# Nanobody substitutions at the interface with an HTH cro/C1-type protein

The target is a bacterial HTH cro/C1-type domain-containing protein.

Target sequence: MKSLPNIHPGEVLLEEFIVPLGISQNALARATGVPPRRINEIVLGKRSVTADTAVRLAAALGTSERFWLGLQADYDLEEAHRALGPAVDRIARIAA

Starting nanobody, numbered sequentially: QVQLQESGGGLVQAGGSLRLSCAASGTISILSIMGWYRQAPGKEREFVATIFRRGLAYYADSVKGRFTISRDNAKNTVYLQMNSLKPEDTAVYYCAVDRGLNGYFSSANAYWGQGTQVTVSS

This is the structural model for those sequences.
């Protein structure tokens, strides 16, 4: 069975915030004080949401900061699991 | 001031399917997140699935590929299609609506339904 797509935080930013709010990526860049390239690369899934970006997005969009960092963590963990595959199951638990 | 009404629970044999519904009434944010959690006897309430208003959905690993969450924004209703049910899916299923953008899938900031029992016999 093919795996489900891994959802990058940029897809959430685009589809659940930018589009429904009716704003442009350039407008969001101005509101957050970042270069437009940063917003565009996040939206395209080419750039991670860092803590700096999470603080800025939270302020501009009215979310918690952990909202963005949580989405990024979920993305990164799924990517790591895909890369490791069955090797994770072979890691022995360290006995207490 | 959001009220949630779950329905669709019941008894089903392993391998079977159920479809849960949750209708929300009251004022719901345009950017709301809706979802499902479950609690088996003697266990902590756990995340099952959540869905954003425009349809992006997240699932617990234990249900990926078997459960599908969807929503009908015109009816303020979220659905959970549960296929290939297993005895370990037995739990009370709770609908949740996040109170805005304050919680990343956090139960502390959600409105909760009363729950609907799902029992999967082997």
């Amino acid at each position: 069975m093919k795996s489900l797509p891994n959802i990058h935080p940029g897809e959430v930013l685009l589809e659940e915030f930018i589009v429904p709010l009716g704003i442009s990526q350039n407008a969001l860049a101005r509101a957050t004080g970042v270069p437009p390239r940063r917003i565009n690369e996040i939206v395209l899934g080419k750039r991670s949401v860092t803590a700096d970006t999470a603080v800025r997005l939270a302020a501009a969009l009215g979310t918690s900061e952990r909202f963005w960092l949580g989405l990024q963590a979920d993305y990164d963990l799924e990517e790591a699991h895909r890369a490791l595959g069955p090797a994770v199951d072979r890691i022995a638990r360290i006995a207490a | 001031q959001v009220q949630l009404q779950e329905s669709g629970g019941g008894l089903v044999q392993a391998g079977g399917s159920l479809r849960l519904s949750c209708a929300a009434s009251g004022t719901i944010s345009i950017l709301s997140i809706m979802g499902w959690y479950r609690q088996a006897p003697g266990k902590e309430r756990e995340f099952v699935a959540t869905i954003f208003r425009r349809g992006l959905a997240y699932y617990a690993d234990s249900v990926k590929g078997r459960f599908t969450i969807s929503r009908d924004n015109a009816k303020n209703t979220v659905y959970l299609q549960m296929n290939s049910l297993k005895p370990e899916d037995t739990a009370v299923y709770y609908c949740a609506v996040d109170r805005g953008l304050n919680g990343y899938f956090s139960s502390a900031n959600a409105y909760w339904g009363q729950g609907t029992q799902v029992t999967v016999s082997s």

All structures and binding effects described here are computed predictions rather than measurements.

## CDR2 and binder position 104

The first candidate, R54L+Y104W, is predicted to bind worse than the starting design. Binder Arg54 originally forms a salt bridge with target Glu15, while Tyr104 lies against target Phe67, Gly70 and Leu71 and hydrogen-bonds to Gly70 and Asp74. Leucine cannot supply the charge and tryptophan lacks the hydroxyl, but the candidate cannot be placed reliably enough to confirm either explanation.

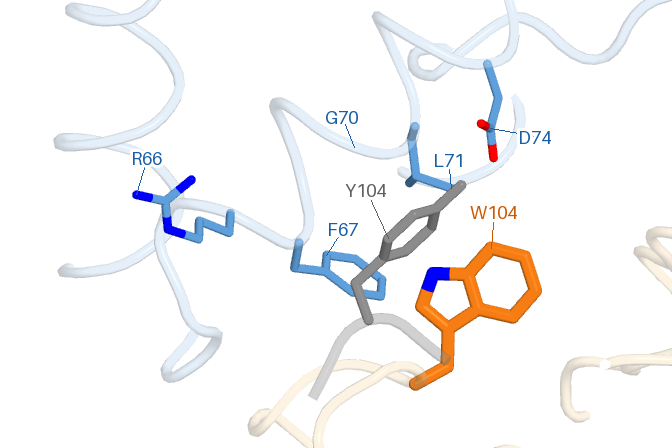
Y104W overlaid on the earlier pose near target Phe67, Gly70, Leu71 and Asp74, with the old side chain gray, the new one orange and target residues blue. In every panel, a dashed line is a polar contact in that particular model; the text counts only contacts that most of the models share.

L56R+Y104F also scores below the starting design, and its placement is uncertain. Binder Leu56 ordinarily rests against target Ile7, Glu11 and Val12, a partly nonpolar patch that may suit arginine poorly despite the glutamate. Phenylalanine keeps the ring at position 104 but removes its hydroxyl.

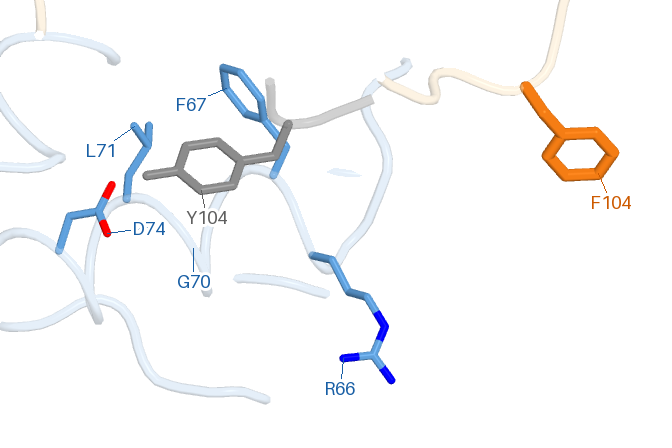
Y104F overlaid on the earlier pose near target Phe67, Gly70, Leu71 and Asp74.

F52V+R54Q ranks far lower and yields no dependable model of the complex. In the starting design, binder Phe52 spans target Val12, Glu16 and Phe67. Valine is probably too short to cover that surface, and glutamine cannot reproduce the Arg54 salt bridge, although the two effects are not separated.

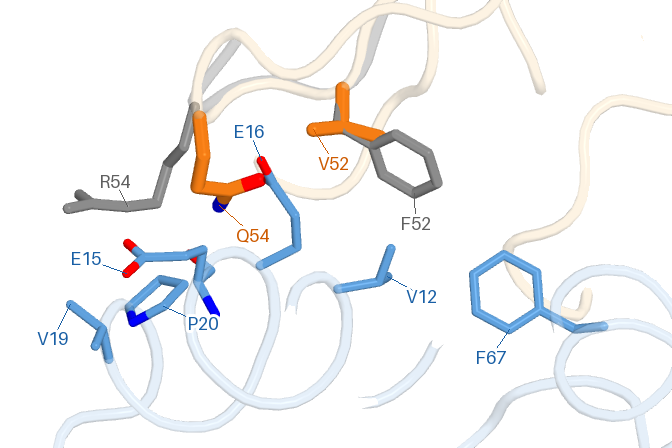
F52V+R54Q overlaid on the earlier pose near target Val12, Glu15, Glu16, Pro20 and Phe67.

L31F+F52I+N102T is expected to hurt considerably, again leaving the binding orientation unresolved. It enlarges binder Leu31, which sits against target Phe17 and Pro20, and replaces Asn102, which only grazes target Ser64. It also removes the Phe52 ring, as the previous candidate does, suggesting that a branched aliphatic side chain is a poor substitute.

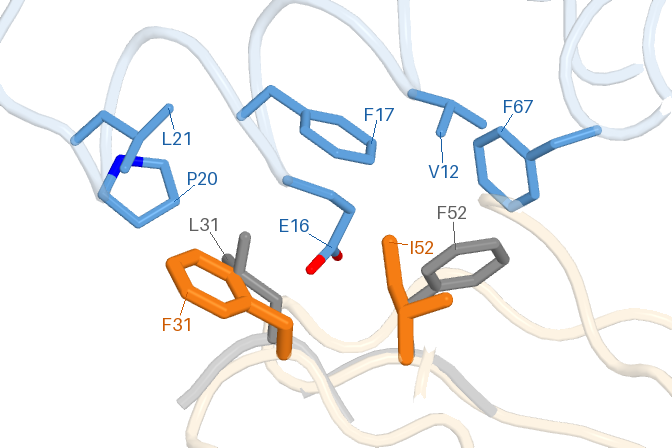
L31F+F52I overlaid on the earlier pose near target Val12, Glu16, Phe17, Pro20 and Phe67.

## CDR3 and the neighboring loops

R53H+G100N+Y104S is predicted to bind much better and becomes the running best. Binder Arg53 only brushes target Glu16, whereas His53 hydrogen-bonds to it through the backbone, as Gly55 and Leu56 now do too. Asn100 comes lightly against target Gly62 and Thr63, where glycine had no stable contact. Ser104 gives up the tyrosine's contacts altogether. The smaller residue may let CDR2 settle more closely around Glu16, but no single substitution can be credited.

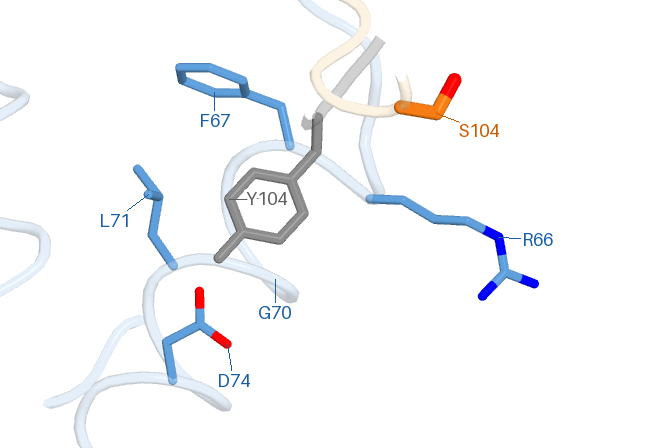
Y104S beside target Phe67, Gly70, Leu71 and Asp74.

L101G+A108G ranks higher still, and both substitutions are carried forward. Binder Gly101 keeps a backbone hydrogen bond to target Ser64 but surrenders the leucine's contacts with Phe17 and Thr63. Position 108 has no lasting contact in either form. The pose shifts: binder Leu31 exchanges target Leu21 for Thr63, framework Tyr37 and Phe47 reach target Met1 and Leu4, and Arg54 loses its salt bridge to Glu15. The glycines may give CDR3 the freedom to adopt this arrangement.

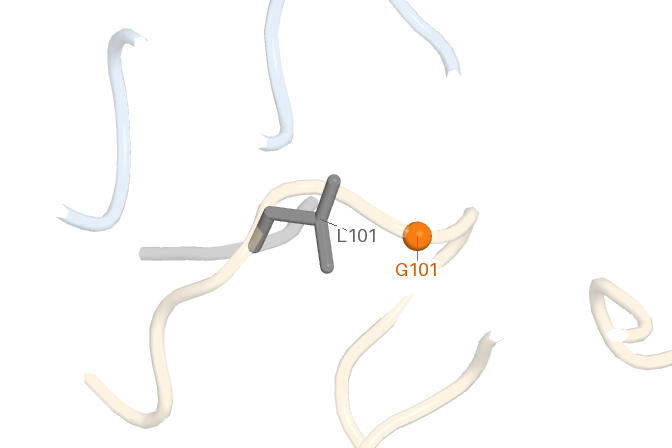
L101G, with the old binder overlaid on the new pose and no target residue close enough to draw.

L31Y+Y59F+S104K scores below the running best. Binder Tyr31 retains the leucine's contacts with target Phe17 and Thr63, extends to Phe67, and hydrogen-bonds to the backbone of Leu61 and Gly62. Phe59 loses a faint contact with target Pro5. Lys104 lies against target Leu4 and Asp74, without the hydrogen bond to Asp74 that Ser104 makes in the shifted pose. Binder Phe52 also loses target Leu71, and Gly101 its bond to Ser64, which may outweigh the additions.

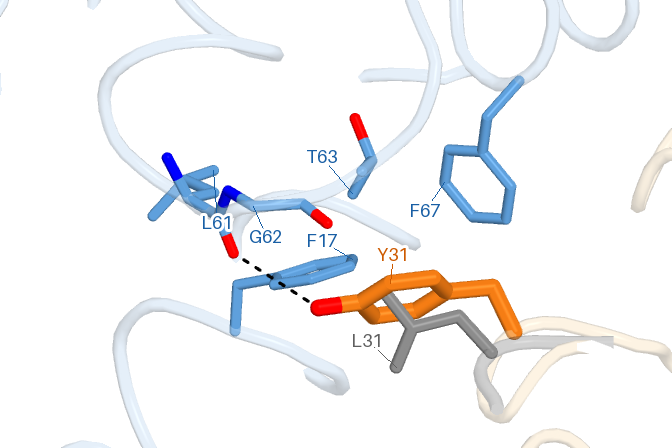
L31Y beside target Phe17, Leu61, Gly62, Thr63 and Phe67.

## CDR2 and the helix around target Glu16

R54V+G55Y+Y58E is predicted to be very harmful, and no reliable pose emerges. In the running best, binder Arg54 hydrogen-bonds with target Glu16 and stretches across Phe17, Pro20 and Leu21, a reach that valine lacks. Tyrosine adds bulk where Gly55 skims Glu16. Binder Tyr58 covers target Pro5 and Ile7 and hydrogen-bonds to Glu11, which would probably repel a glutamate.

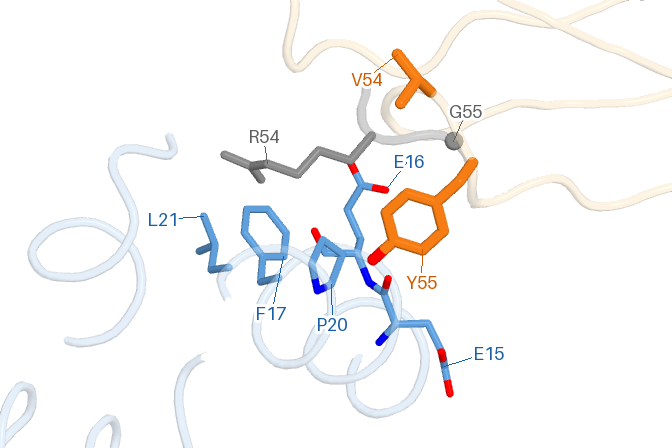
R54V+G55Y overlaid on the earlier pose near target Glu15, Glu16, Phe17, Pro20 and Leu21.

F52Y+Y59R+G103E ranks far below the running best. Binder Tyr52 keeps target Val12 and Glu16 but loses Phe67 and Leu71, perhaps because its hydroxyl fits poorly among nonpolar side chains. Arg59 drops the light contact with target Pro5. Gly103 skirts the target helix from Arg66 to Asp74, whereas Glu103 approaches only the like-charged Asp74. The bond from binder Gly101 to target Ser64 also disappears.

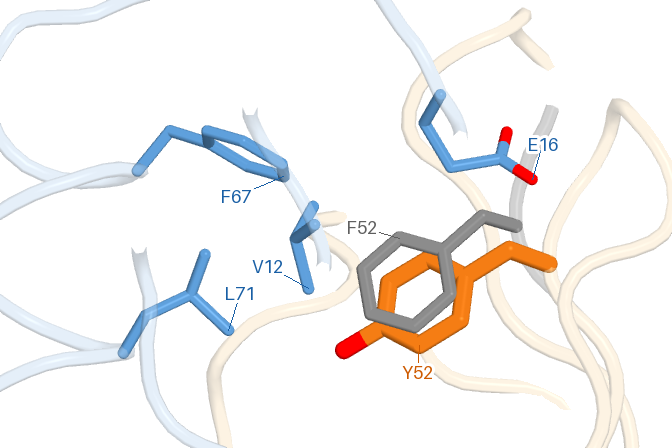
F52Y beside target Val12, Glu16, Phe67 and Leu71.

F52Q alone is predicted to bind much worse, isolating the importance of binder position 52. The candidate cannot be positioned with confidence. A flexible polar amide presumably cannot replace the phenyl ring that joins target Val12 and Glu16 on one helix to Phe67 and Leu71 on another.

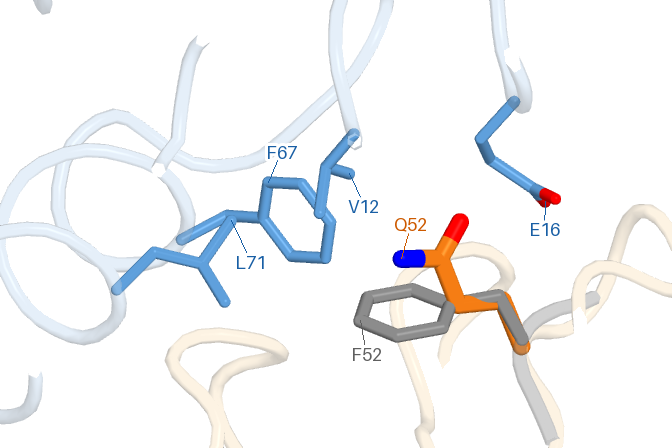
F52Q overlaid on the earlier pose near target Val12, Glu16, Phe67 and Leu71.

For L56G, the score falls far below the running best. Binder Gly56 preserves the backbone hydrogen bond to target Glu16, but the leucine's contacts with Val12, Glu15 and Glu16 are gone. Binder Arg54 also loses target Leu21, and Tyr37 loses Met1. The backbone bond thus appears insufficient without a side chain covering the helix surface.

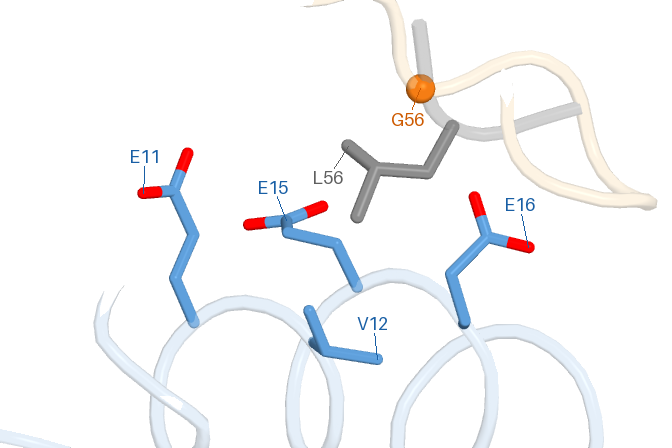
L56G beside target Glu11, Val12, Glu15 and Glu16.

G55Q is expected to hurt. Where binder Gly55 has only a glancing contact with target Glu16, glutamine hydrogen-bonds to the backbone of Glu15 and, through its own backbone, to Glu16. Binder Phe52 gains target Ile7, but both Phe52 and Ile33 lose Phe67, and Arg54 loses Leu21. The new polar contacts seem to cost more valuable nonpolar ones.

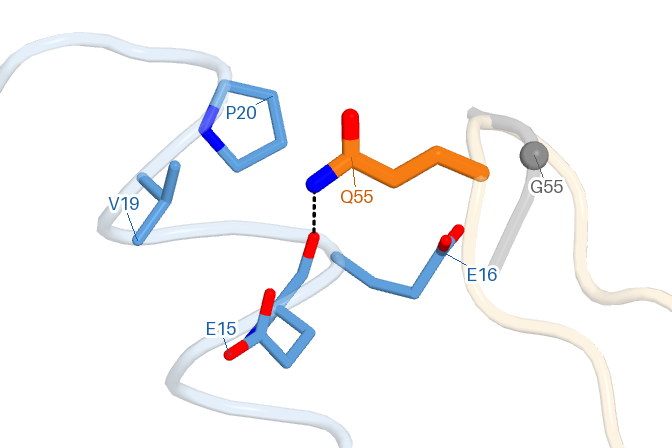
G55Q beside target Glu15, Glu16, Val19 and Pro20.

## Contacts around target Phe67 and Ile7

I33V+Y58R is predicted to bind far worse, with no trustworthy placement. Valine shortens binder Ile33, which reaches target Phe67. Arginine at position 58 could in principle pair with target Glu11, but it would lack the flat ring that Tyr58 lays over Pro5 and Ile7. Either loss could be responsible.

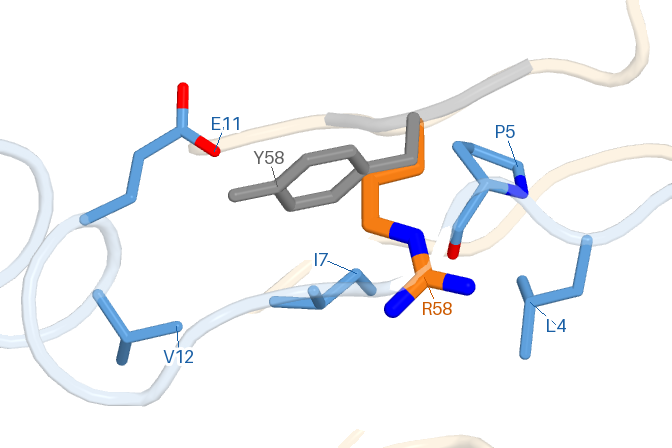
Y58R overlaid on the earlier pose near target Leu4, Pro5, Ile7, Glu11 and Val12.

R54H+G103Q ranks much lower, and the pose moves. Binder His54 adds hydrogen bonding to target Glu16 and keeps Pro20, but lacks the arginine's contacts with Phe17 and Leu21. Gln103 trades the glycine's light contacts along the helix for contact with target Ile7 and a backbone bond to Asp74. Binder Gly101 loses its bond to target Ser64. The added bonds apparently do not compensate for these losses.

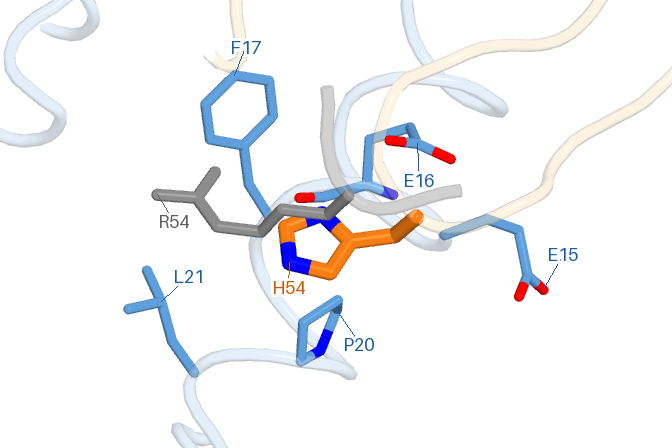
R54H beside target Glu15, Glu16, Phe17, Pro20 and Leu21.

I33A+G101L is predicted to be strongly harmful. Binder Ala33 no longer reaches target Phe67, and the restored Leu101 recovers none of its original contacts while losing the glycine's bond to Ser64. In the altered pose, binder Phe52 leaves target Leu71 and Arg54 leaves Leu21. Together with I33V+Y58R, this suggests that position 33 needs its length, although neither candidate tests it alone.

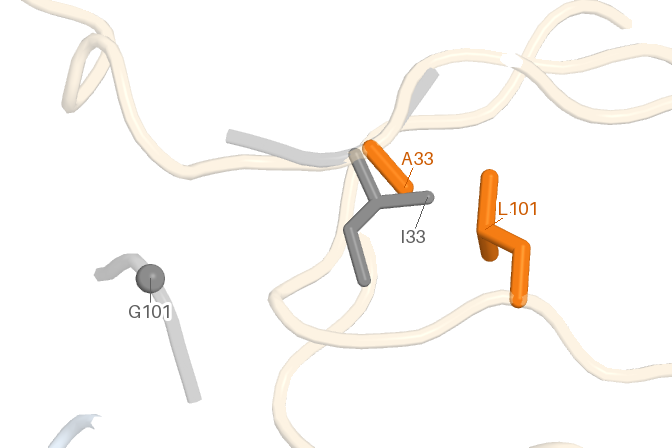
I33A+G101L, with the old binder overlaid on the new pose and no target residue close enough to draw.

F52R+N100T+S104L scores far below the running best and has no well-defined pose. It puts a charge where binder Phe52 meets target Val12, Phe67 and Leu71, and removes the hydroxyl that links Ser104 to target Asp74. Binder Asn100 has only marginal contact with target Ser64. Given the F52Q result, losing the ring is a plausible main cause.

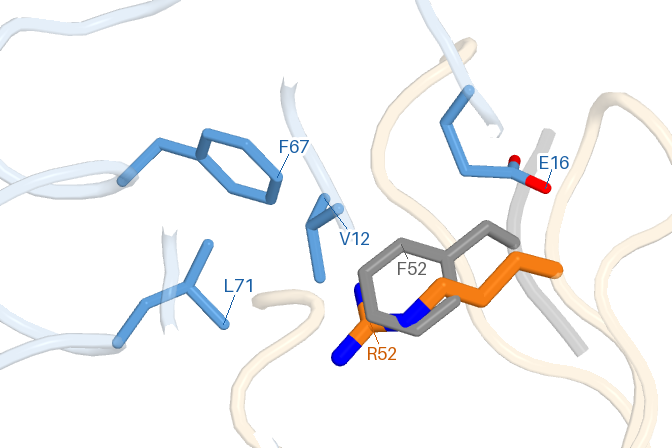
F52R beside target Val12, Glu16, Phe67 and Leu71.

## The CDR3 flank and the target's N-terminal loop

F105L is predicted to be helpful and becomes the running best. Phenylalanine and leucine at this binder position both make only slight contact with target Asp74, and the one other difference is that binder Tyr37 loses target Met1. The contacts do not explain the gain.

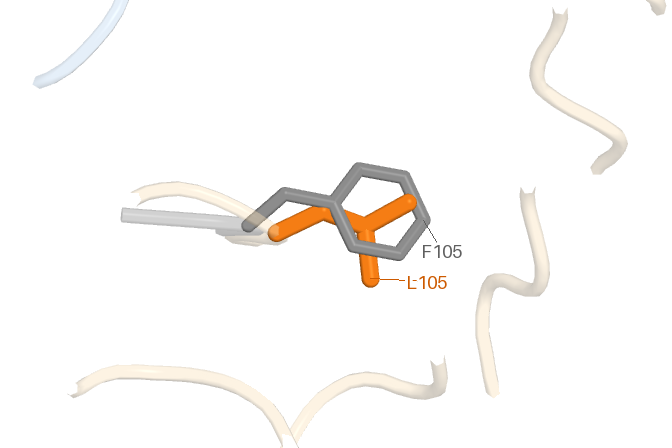
F105L, with no target residue close enough to draw.

Y58W+N100S+S106N ranks lower than the new running best. Binder Trp58 keeps target Pro5 and Ile7 and adds Asn6, but loses the tyrosine's contact and hydrogen bond with Glu11. Ser100 grazes target Ser64 as asparagine does, and Asn106 meets target Leu4 where serine only approaches Asp74. Binder Leu56 gains target Ile7 and Glu11, while Arg54 loses Phe17 and Leu21. The losses at positions 54 and 58 may account for the decline.

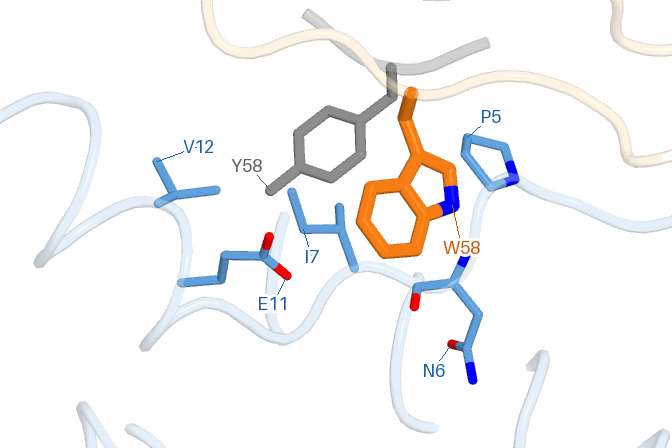
Y58W beside target Pro5, Asn6, Ile7, Glu11 and Val12.

## The final design and what the target favors

The best design overall carries R53H+G100N+L101G+Y104S+F105L+A108G. It is predicted to bind far better than the starting nanobody, and its interface is modelled with confidence.

Final sequence: QVQLQESGGGLVQAGGSLRLSCAASGTISILSIMGWYRQAPGKEREFVATIFHRGLAYYADSVKGRFTISRDNAKNTVYLQMNSLKPEDTAVYYCAVDRNGNGSLSSGNAYWGQGTQVTVSS

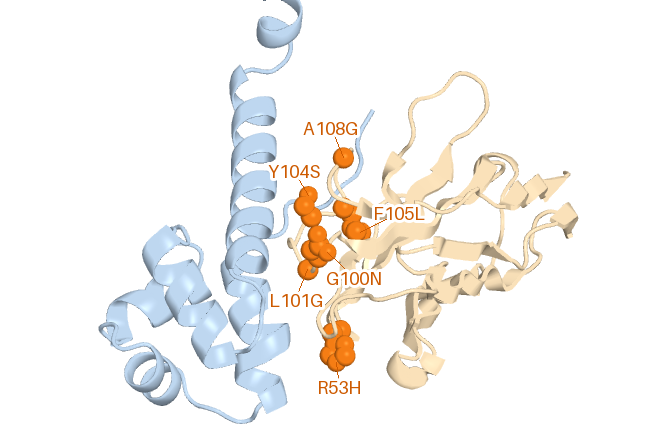
The whole final complex, with the target pale blue, the binder pale orange and side chains that differ from the start shown as orange spheres.

The predictions favor a nonpolar core built around CDR2. Binder position 52 is best served by phenylalanine, lying across target Val12, Glu16, Phe67 and Leu71, and position 56 by a side chain such as leucine covering Val12, Glu15 and Glu16. Single substitutions support both. Evidence from combined substitutions favors Leu31 against target Phe17 and Thr63, Ile33 against Phe67, and Tyr58, whose ring covers Pro5 and Ile7 while its hydroxyl bonds to Glu11.

Target Glu16 anchors the backbone of binder His53 and Arg54. The long Arg54 side chain appears useful for reaching target Phe17, Pro20 and Leu21, even without its original salt bridge. In CDR3, the predictions favor small residues: Gly101 bonding through its backbone to target Ser64 and Phe67, Gly103 beside the helix, and Ser104 bonding to Asp74. Leucine is preferred to phenylalanine at position 105. At the edge, framework Glu44 and Phe47 engage the target's N-terminal loop.

The predictions argue against replacing binder Phe52, shortening Leu56 or Ile33, adding a side chain at Gly55, and placing acidic residues near target Glu11 or Asp74. Extra hydrogen bonds are not expected to help when they come at the expense of the nonpolar contacts with target Phe17, Leu21, Phe67 and Leu71.